A surface that mixes charged, polar and oily groups poses a chemical problem: a binder must cover the nonpolar parts without leaving buried charges or backbone groups short of partners. The target here, a LytTR family transcriptional regulator DNA-binding domain-containing protein from Brochothrix thermosphacta, presents such a mixture across strands, helices and loops. The binder is an antibody Fv. All structures and effects on binding are computed by a predictive model, and none is measured.

Target sequence: MSKKIRLPCENILYFEKKRRLVIITTLHEVFSPYLTTTEVLKQLDTSFIQIHRSYIINSRYVINSGNNKVTVTDSHEEIINLPIGRTFQQSVKQKLRRL

Starting design: VH: EVQLVESGGGLVQPGGSLRLSCAASGFTFSFAWMNWVRQAPGKGLEWVGEIKTKPSDYTTHYAESVKGRFTISRDDSKNSLYLQMNSLKTEDTAVYYCARGNRPYISLGGDYPEDMPWGQGTTVTVSS VL: DIVMTQTPLSLSVTPGQPASISCKSSQSLGKGYVPTQLNWVLQKPGQSPQRLIYEVSNRDSGVPDRFSGSGSGTDFTLKISRVEAEDVGVYYCMQSLNLITFGQGTKLEIK

Co-folded model of the target and the binder:
């Protein structure tokens, strides 16, 4: 019935919450399971930073950050700009400085 | 089916160098973080270091006791893990094991425990 | 670095009796939403180490159900409900949350 899928955290670029789905963008493909943000956050290591109520990024792939956006890229030079929510700006600045 | 076989151990004088190898089979070596662990005679297990995978830039970390003297490397095309040991001390005398580490992961369905295979070990003796 | 402290360091147990080994970590092994990375490893005489328990309480394949793990935060326990002769060896707790560190080991013997 359901497929057994393990996604190594090191291959994940970012998560996007859409209503009942969590869209998981990896180096190789995109997954759209029916998960809650809480279920996703239970499984994440400290390299993952929530930057917006709808976005969690993997700091490993960050190439640039500003006051209101973070830029992530994969090994194929695709560039993805994601917004930083107002309430996340200070924590993101702190966490990205330490990493 | 899964095998890790260490080699390259032997007798060496303090200050000398030695290179250990670990040959892997039965799993996709390039997907695994790998570790070296040692055990001095009559003592407990001591982690020596790790090497990660290509998505993690092959990053290495070392126990403080070996940092600066030991270097871990891997060759994914040969399914091989290496430990270069320089400036050896008598305290480095031990059986050296390689062991597969598990990458952190997200499970999207059905959990599948991954075992943690260890090699049989190779003995390094550092003595005058 | 996370220090792992085991007690006792040695146990001598009559066959069929229970055994209990404690492990304490210098920091909580829960971090974010990662499952608690506390493992138990057994090294039988003359053999390589083998993992028995992962993520506090999950038995690896082939591990008898007389072995059970429990605990949270910084305090963890391995129990063997009825010790058998094949259980002889040295038991290590091992954290894998931040790098890897082992406890000192607990030598289990049959009296």
């Amino acid at each position: 019935m359901s497929k057994k899928i393990r996604l190594p955290c090191e291959n994940i670029l970012y998560f996007e919450k859409k209503r009942r789905l969590v869209i998981i963008t990896t180096l190789h493909e995109v997954f759209s399971p029916y998960l809650t943000t809480t279920e996703v956050l239970k499984q994440l290591d400290t390299s993952f930073i929530q930057i917006h109520r709808s976005y969690i990024i993997n700091s490993r792939y960050v190439i640039n950050s500003g006051n209101n956006k973070v830029t992530v890229t994969d090994s194929h030079e695709e560039i993805i700009n994601l917004p930083i929510g107002r309430t996340f700006q200070q924590s993101v600045k702190q966490k990205l400085r330490r990493l | 089916e899964v095998q890790l076989v260490e080699s390259g151990g032997g007798l060496v004088q303090p200050g000398g160098s030695l290179r250990l190898s670990c040959a892997a089979s039965g799993f996709t070596f390039s997907f695994a973080w790998m570790n070296w662990v040692r055990q001095a005679p009559g003592k407990g297990l001591e982690w020596v270091g790790e090497i990660k995978t290509k998505p993690s830039d092959y990053t290495t970390h070392y126990a403080e006791s070996v940092k600066g003297r030991f270097t871990i490397s891997r060759d994914d095309s040969k399914n091989s893990l290496y430990l270069q040991m320089n400036s050896l001390k008598t305290e480095d005398t031990a059986v050296y094991y390689c062991a597969r580490g598990n990458r952190p992961y997200i499970s999207l369905g059905g959990d599948y425990p991954e075992d943690m295979p260890w090699g049989q070990g190779t003995t390094v003796t550092v003595s005058s | 670095d996370i220090v792992m402290t085991q007690t006792p360091l040695s146990l001598s147990v009559t066959p069929g009796q229970p055994a209990s080994i404690s492990c304490k970590s210098s920091q909580s092994l829960g971090k974010g939403y990662v499952p608690t990375q506390l493992n138990w490893v057994l090294q039988k005489p003359g053999q390589s180490p083998q993992r028995l328990i992962y993520e506090v309480s999950n038995r690896d394949s082939g591990v008898p159900d007389r072995f059970s793990g429990s605990g949270s935060g910084t305090d963890f326990t391995l129990k063997i409900s009825r010790v058998e002769a094949e259980d002889v060896g040295v038991y290590y707790c091992m954290q894998s949350l931040n790098l890897i560190t082992f406890g000192q080991g607990t030598k289990l013997e049959i009296k």

Residues are numbered sequentially along each chain, with binder residues marked VH or VL. Each round compares one substitution with the reference, the best design so far. The first reference is the starting design, which cannot be placed reliably on the target.

Round 1. What does VH I106->H do in CDR-H3?

Prediction: The variant is predicted to bind more weakly. A branched hydrocarbon gives way to a polar ring, but neither design has a dependable pose, so no contact explains the difference. The reference is unchanged.

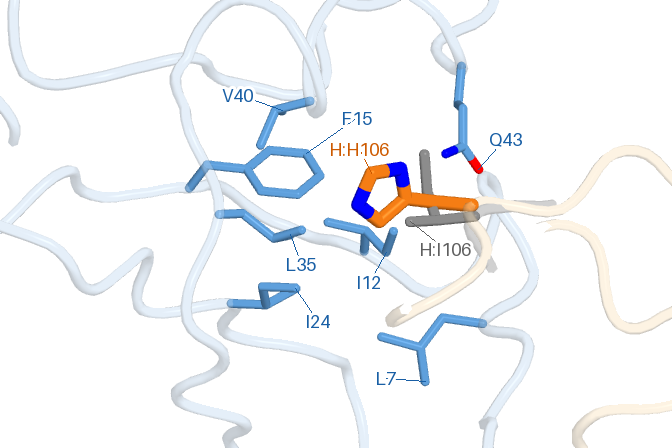
VH I106->H, with the old side chain in gray, the new one in orange, and target residues including L7, I12 and F15 in blue. Each close-up shows one of several predicted models, with close polar atoms joined by dashes; some don't hold up in repeat predictions, and the text doesn't count them.

Round 2. How does VH S56->D fare in CDR-H2?

Prediction: Predicted affinity decreases. Aspartate puts a negative charge where there was a small neutral hydroxyl. With both placements uncertain, what that charge meets is unknown. Serine stays.

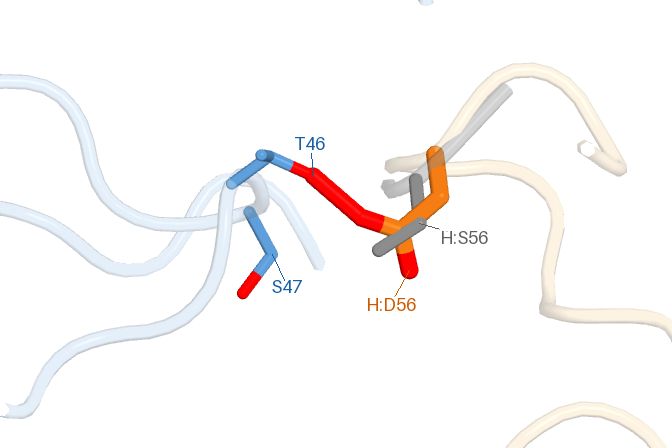
VH S56->D with target T46 and S47, the old binder superimposed on the new pose.

Round 3. What follows from VH W33->Y in CDR-H1?

Prediction: The result is a predicted loss. Tyrosine is still aromatic, but has a smaller ring and a differently placed hydrogen-bond donor. Again there is no trustworthy interface to interpret, and tryptophan is kept.

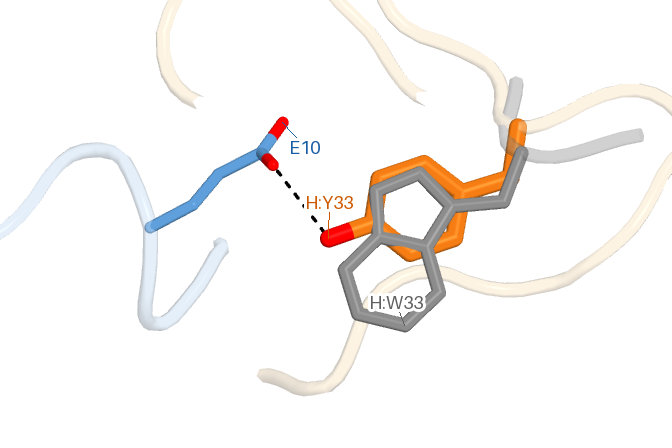
VH W33->Y, shown with target E10.

Round 4. What does VH L108->Y do in CDR-H3?

Prediction: The variant is predicted to bind more tightly. The complex now has a well-defined pose, in which VH Y108 forms a backbone-to-backbone hydrogen bond with target I5 and lies against target I5, P33 and L35. Tyrosine's particular size and shape may suit this nonpolar patch better than leucine's. This variant becomes the reference.

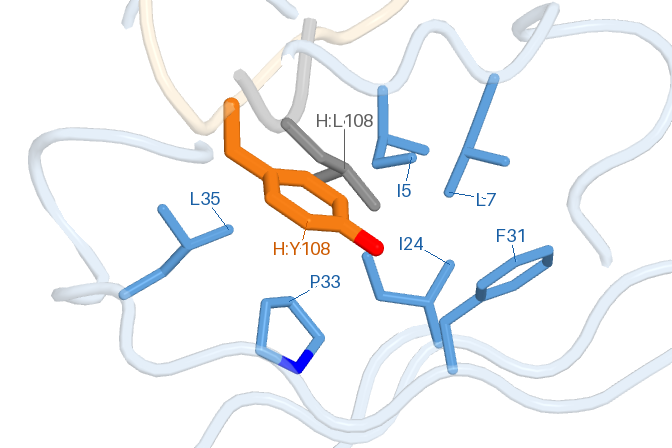
VH L108->Y among target residues including I5, L7, P33 and L35.

Round 5. How does VH I106->F compare in CDR-H3?

Prediction: Predicted affinity decreases. In the reference, VH I106 pairs its backbone with that of target L7 and nestles among target L7, I12, F15, Q43 and L44. With phenylalanine the pose becomes uncertain. Since histidine also fares worse here, this largely hydrophobic pocket probably prefers a branched aliphatic group to a flat ring. Isoleucine remains.

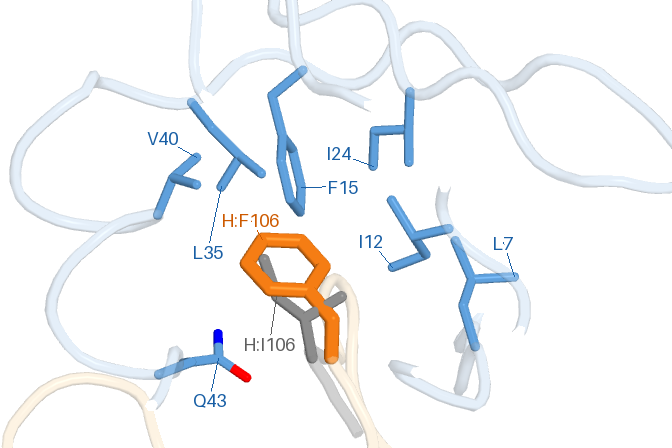
VH I106->F among target residues including L7, I12, F15 and Q43.

Round 6. What happens with VH Y108->F?

Prediction: There is a large predicted loss. Only a hydroxyl is removed, yet the pose that holds the ring against target I5, P33 and L35 is no longer reliable. An aromatic ring alone is apparently insufficient. The contacts do not explain why, because the modelled hydrogen bond from VH Y108 uses its backbone. Tyrosine stays.

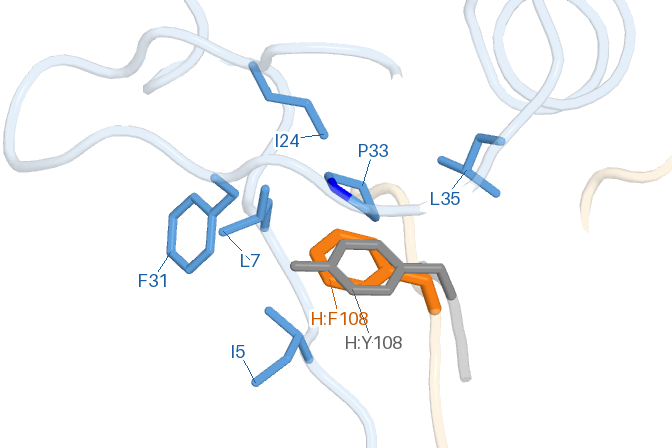
VH Y108->F with target residues including I5, P33 and L35.

Round 7. What is the effect of VH Y105->N in CDR-H3?

Prediction: The variant is predicted to bind much more weakly. The tyrosine rests against target R6, whereas the asparagine variant has no settled placement. A ring offers arginine a broad face to lie along, which a short amide probably cannot replace. The reference stands.

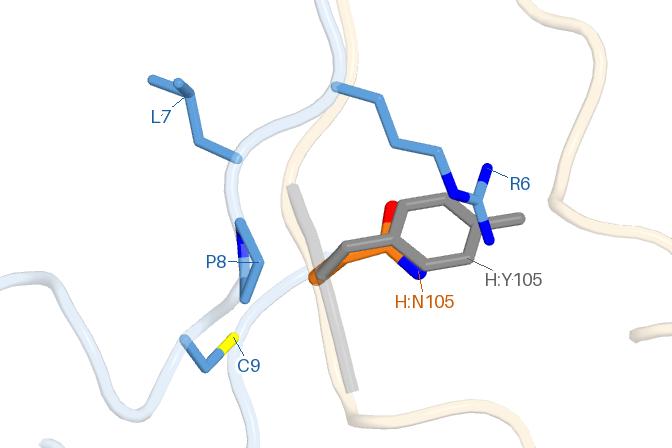
VH Y105->N beside target R6, L7, P8 and C9.

Round 8. How does VH Y112->P fare in CDR-H3?

Prediction: Predicted affinity decreases sharply. VH Y112 touches target K4 and R6, and its backbone hydrogen-bonds to that arginine. With proline, no dependable pose emerges. Proline removes both the aromatic ring and the backbone NH while restricting the loop's shape, and any of these could contribute. It is not kept.

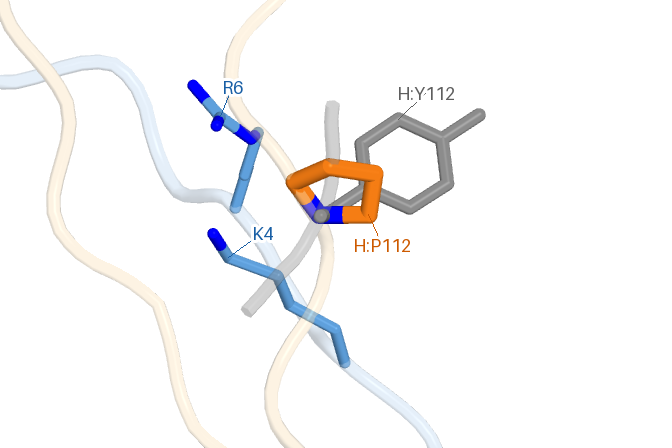
VH Y112->P with target K4 and R6, the variant superimposed on the earlier design's pose.

Round 9. What follows from VH G110->I in CDR-H3?

Prediction: This is a predicted loss. The glycine only grazes target K4, yet isoleucine leaves the whole placement in doubt. So little direct contact is at stake that the cause may lie in the loop itself, where glycine allows bends that a branched residue resists. Glycine stays.

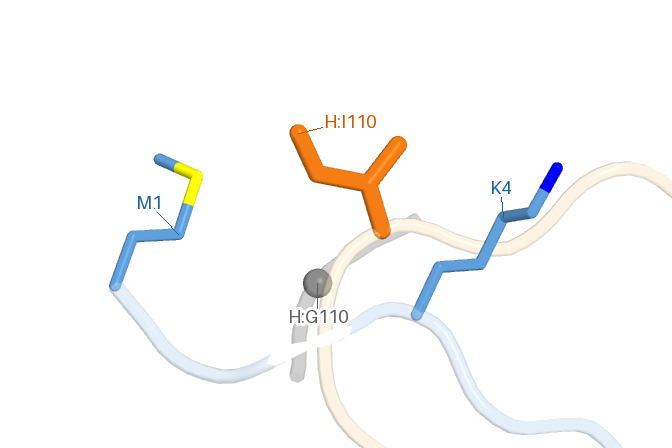
VH G110->I near target M1 and K4.

Round 10. What does VH Y112->D do?

Prediction: The variant is predicted to bind more weakly. An acid might seem a natural partner for target K4 and R6, which the tyrosine contacts, but the aspartate variant cannot be positioned with confidence. Opposite charge apparently does not make up for a ring's contact with these long side chains. Tyrosine is retained.

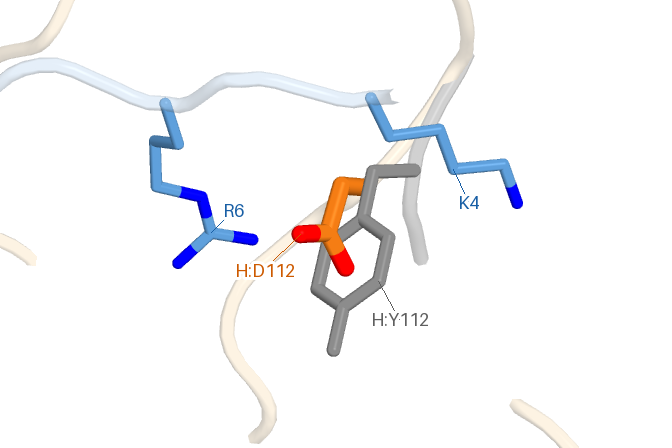
VH Y112->D beside target K4 and R6.

Round 11. How does VH R103->Q compare in CDR-H3?

Prediction: Predicted affinity increases greatly. The arginine lies against target P8 and E10 and forms a salt bridge with the latter, while glutamine only brushes them. Elsewhere, VH F31 gains contact with target H28. The hydrogen bonds from VH S107 to target Q43 and from the VH Y112 backbone to target R6 disappear, as does the contact of VL Y33 with target L41.

These changes do not readily explain the result. One possibility is that a shorter, neutral side chain lets the binder settle differently, and that the salt bridge is worth little in competition with water. The variant becomes the reference.

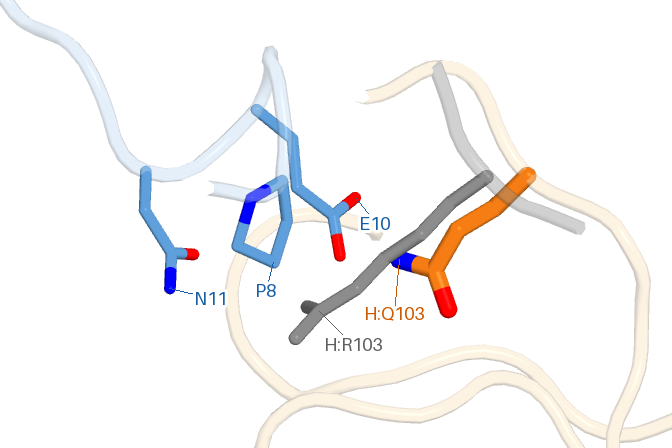
VH R103->Q beside target P8, E10 and N11.

Round 12. What happens with VH Y105->H?

Prediction: There is a large predicted gain. In the current reference, tyrosine both touches and hydrogen-bonds to target R6; histidine keeps only the packing. VH Y108 now reaches target L7, and VH Y112 gains contact with target M1 and a backbone pairing with target S2, while VH S107 loses contact with target R6. A compact ring may preserve a face for arginine, which asparagine lacks, while letting the loop fit better along the target's N-terminus. Histidine is carried forward.

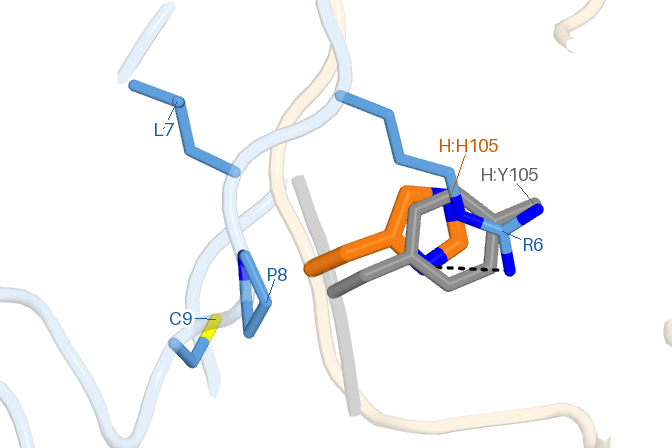
VH Y105->H beside target R6, L7, P8 and C9.

Round 13. What is the effect of VH P104->L in CDR-H3?

Prediction: The variant is predicted to bind far more weakly. VH P104 sits against target C9, and their backbones share a hydrogen bond. Leucine is also nonpolar, but gives no reliable pose. This suggests that proline's rigidity holds the backbone in position, and proline stays.

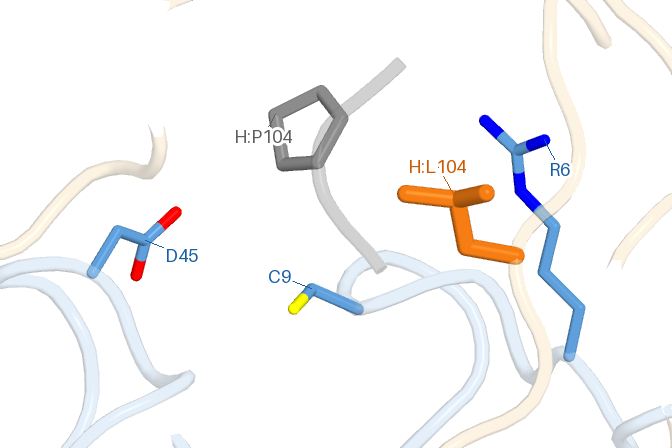
VH P104->L with target R6, C9 and D45, the variant superimposed on the earlier design's pose.

Round 14. How does VH S107->G fare in CDR-H3?

Prediction: Predicted affinity decreases steeply. Serine and glycine both make a backbone hydrogen bond to target Q43, so the visible changes lie further along the loop. VH D111 and Y112 lose their backbone pairing with target S2, and VH Y112 leaves target M1. Glycine's flexibility may loosen that neighbouring stretch. The reference keeps serine.

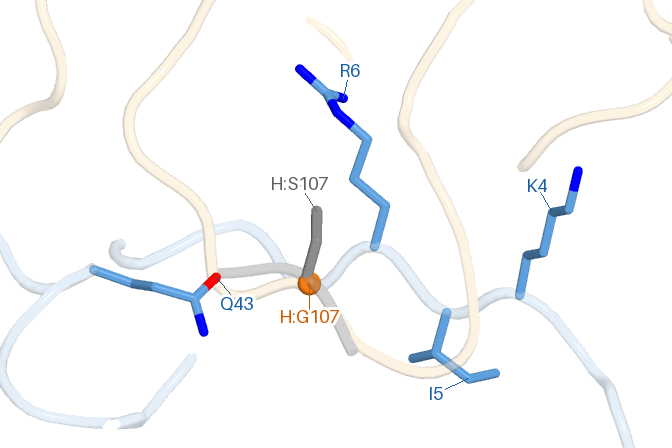
VH S107->G with target K4, I5, R6 and Q43.

Round 15. What does VH F31->N do in CDR-H1?

Prediction: The outcome is a large predicted loss. Phenylalanine's packing against target H28 is exchanged for a hydrogen bond to target N11. VH P104 gains contact with target D45, but VH Y112 loses its backbone bond to target S2. The new hydrogen bond, which must compete with water, probably cannot repay what is given up. Phenylalanine remains.

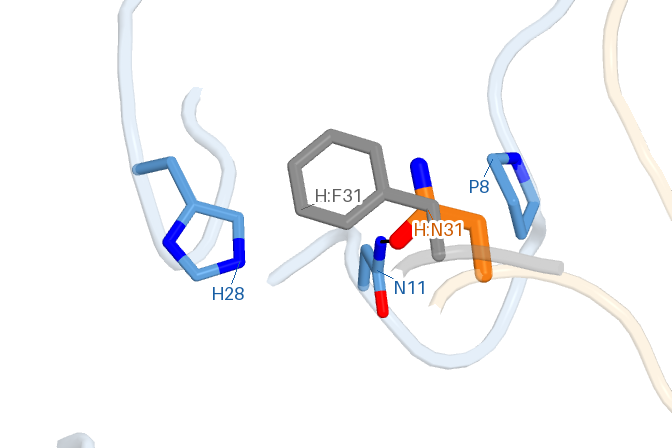
VH F31->N near target P8, N11 and H28.

Round 16. What follows from VH Y112->V?

Prediction: The variant is predicted to bind much more weakly. In this reference, VH Y112 lies along target M1, S2 and K3 and pairs with the backbone of target S2 and K4. Valine touches target K4 and R6 without those bonds, and the salt bridge from VH D115 to target K3 also goes. Together with the proline and aspartate results, this suggests that the large ring helps hold the target's N-terminus in place. Tyrosine stays.

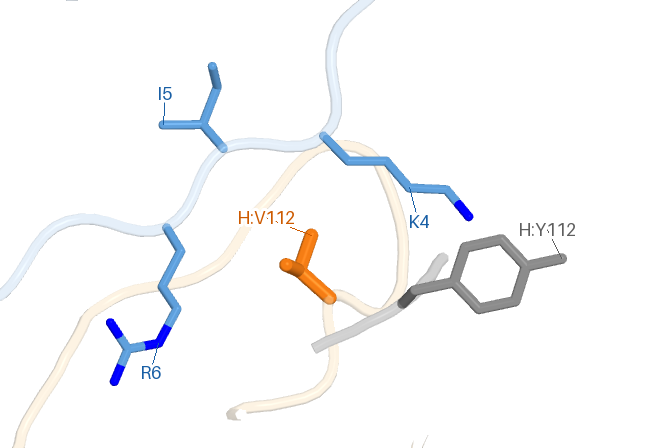
VH Y112->V with target K4, I5 and R6, the old binder superimposed on the new pose.

Round 17. How does VL Y33->L compare in CDR-L1?

Prediction: Predicted affinity decreases. The tyrosine leans on target K42, whereas leucine makes no consistent target contact, perhaps for lack of reach. The VH P55 backbone gains a hydrogen bond to target R60, but VH Y108 parts from target L7, VH Y112 parts from target M1, and VH D111 loses its backbone bond to target S2. The reference is unchanged.

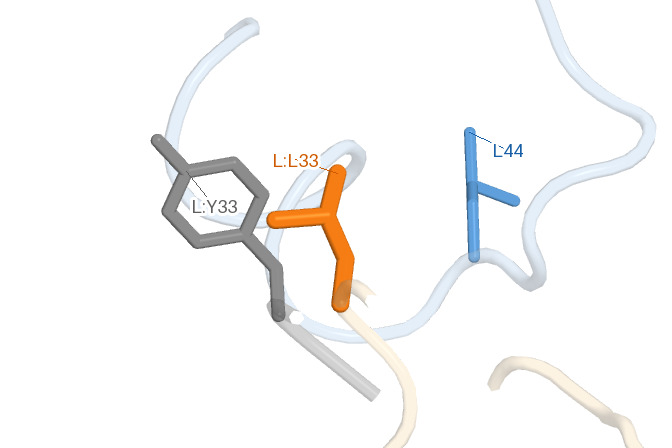
VL Y33->L with target L44, the old binder superimposed on the new pose.

Round 18. What happens with VH P104->Q?

Prediction: A large predicted loss follows. The defined contact with target C9 gives way to an uncertain pose. Polar glutamine and nonpolar leucine fare alike, which points to proline's shape more than to polarity. Proline is kept.

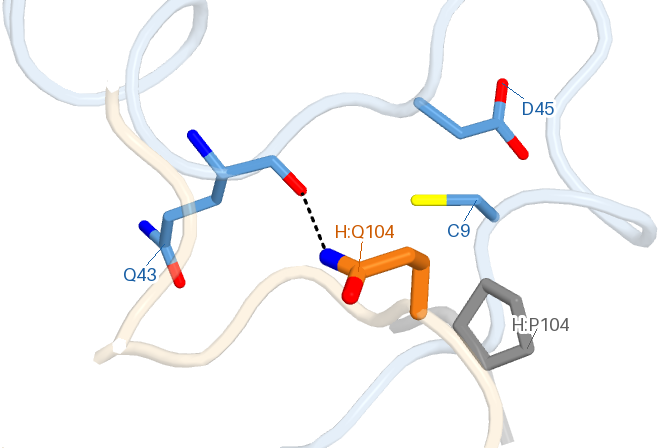
VH P104->Q with target C9, Q43 and D45.

The best design in the series is the round 12 variant, which carries VH L108->Y, R103->Q and Y105->H. It has a confidently modelled interface and is predicted to bind far more tightly than the start.

Final design: VH: EVQLVESGGGLVQPGGSLRLSCAASGFTFSFAWMNWVRQAPGKGLEWVGEIKTKPSDYTTHYAESVKGRFTISRDDSKNSLYLQMNSLKTEDTAVYYCARGNQPHISYGGDYPEDMPWGQGTTVTVSS VL: DIVMTQTPLSLSVTPGQPASISCKSSQSLGKGYVPTQLNWVLQKPGQSPQRLIYEVSNRDSGVPDRFSGSGSGTDFTLKISRVEAEDVGVYYCMQSLNLITFGQGTKLEIK

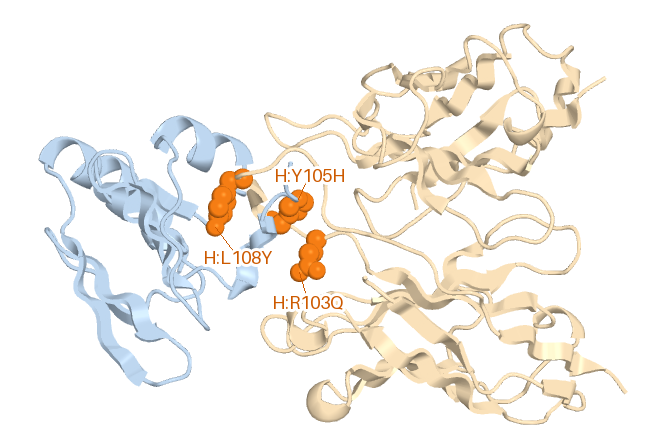
The whole final complex, with the target in pale blue, the binder in pale orange and the side chains that differ from the start as orange spheres.

What does this target want from a binder?

The predictions favor a CDR-H3 that runs along the target's N-terminal segment, backbone to backbone: VH P104 with target C9, VH I106 with target L7, VH Y108 with target I5, and VH D111 and Y112 with target S2. Along this VH loop, they prefer neutral glutamine to arginine at 103, rigid proline at 104, histidine's compact ring at 105 and branched isoleucine in the pocket at 106. Tyrosine is favored at VH 108, over the nonpolar patch, and at VH 112, against the target's first residues.

Around that core, the predictions favor aromatic side chains at VH F31 and VL Y33, facing target H28 and K42 respectively. VH W33, T53 and S56 hydrogen-bond to target E10 in the final model, which suggests keeping donors there and avoiding an acid at VH 56.

They disfavor rings at VH 106, removal of the hydroxyl at VH 108, and nonaromatic replacements for the contacting rings. They also count against changes likely to alter the loop's flexibility, whether replacing VH P104, introducing glycine at VH 107 or adding bulk at VH G110.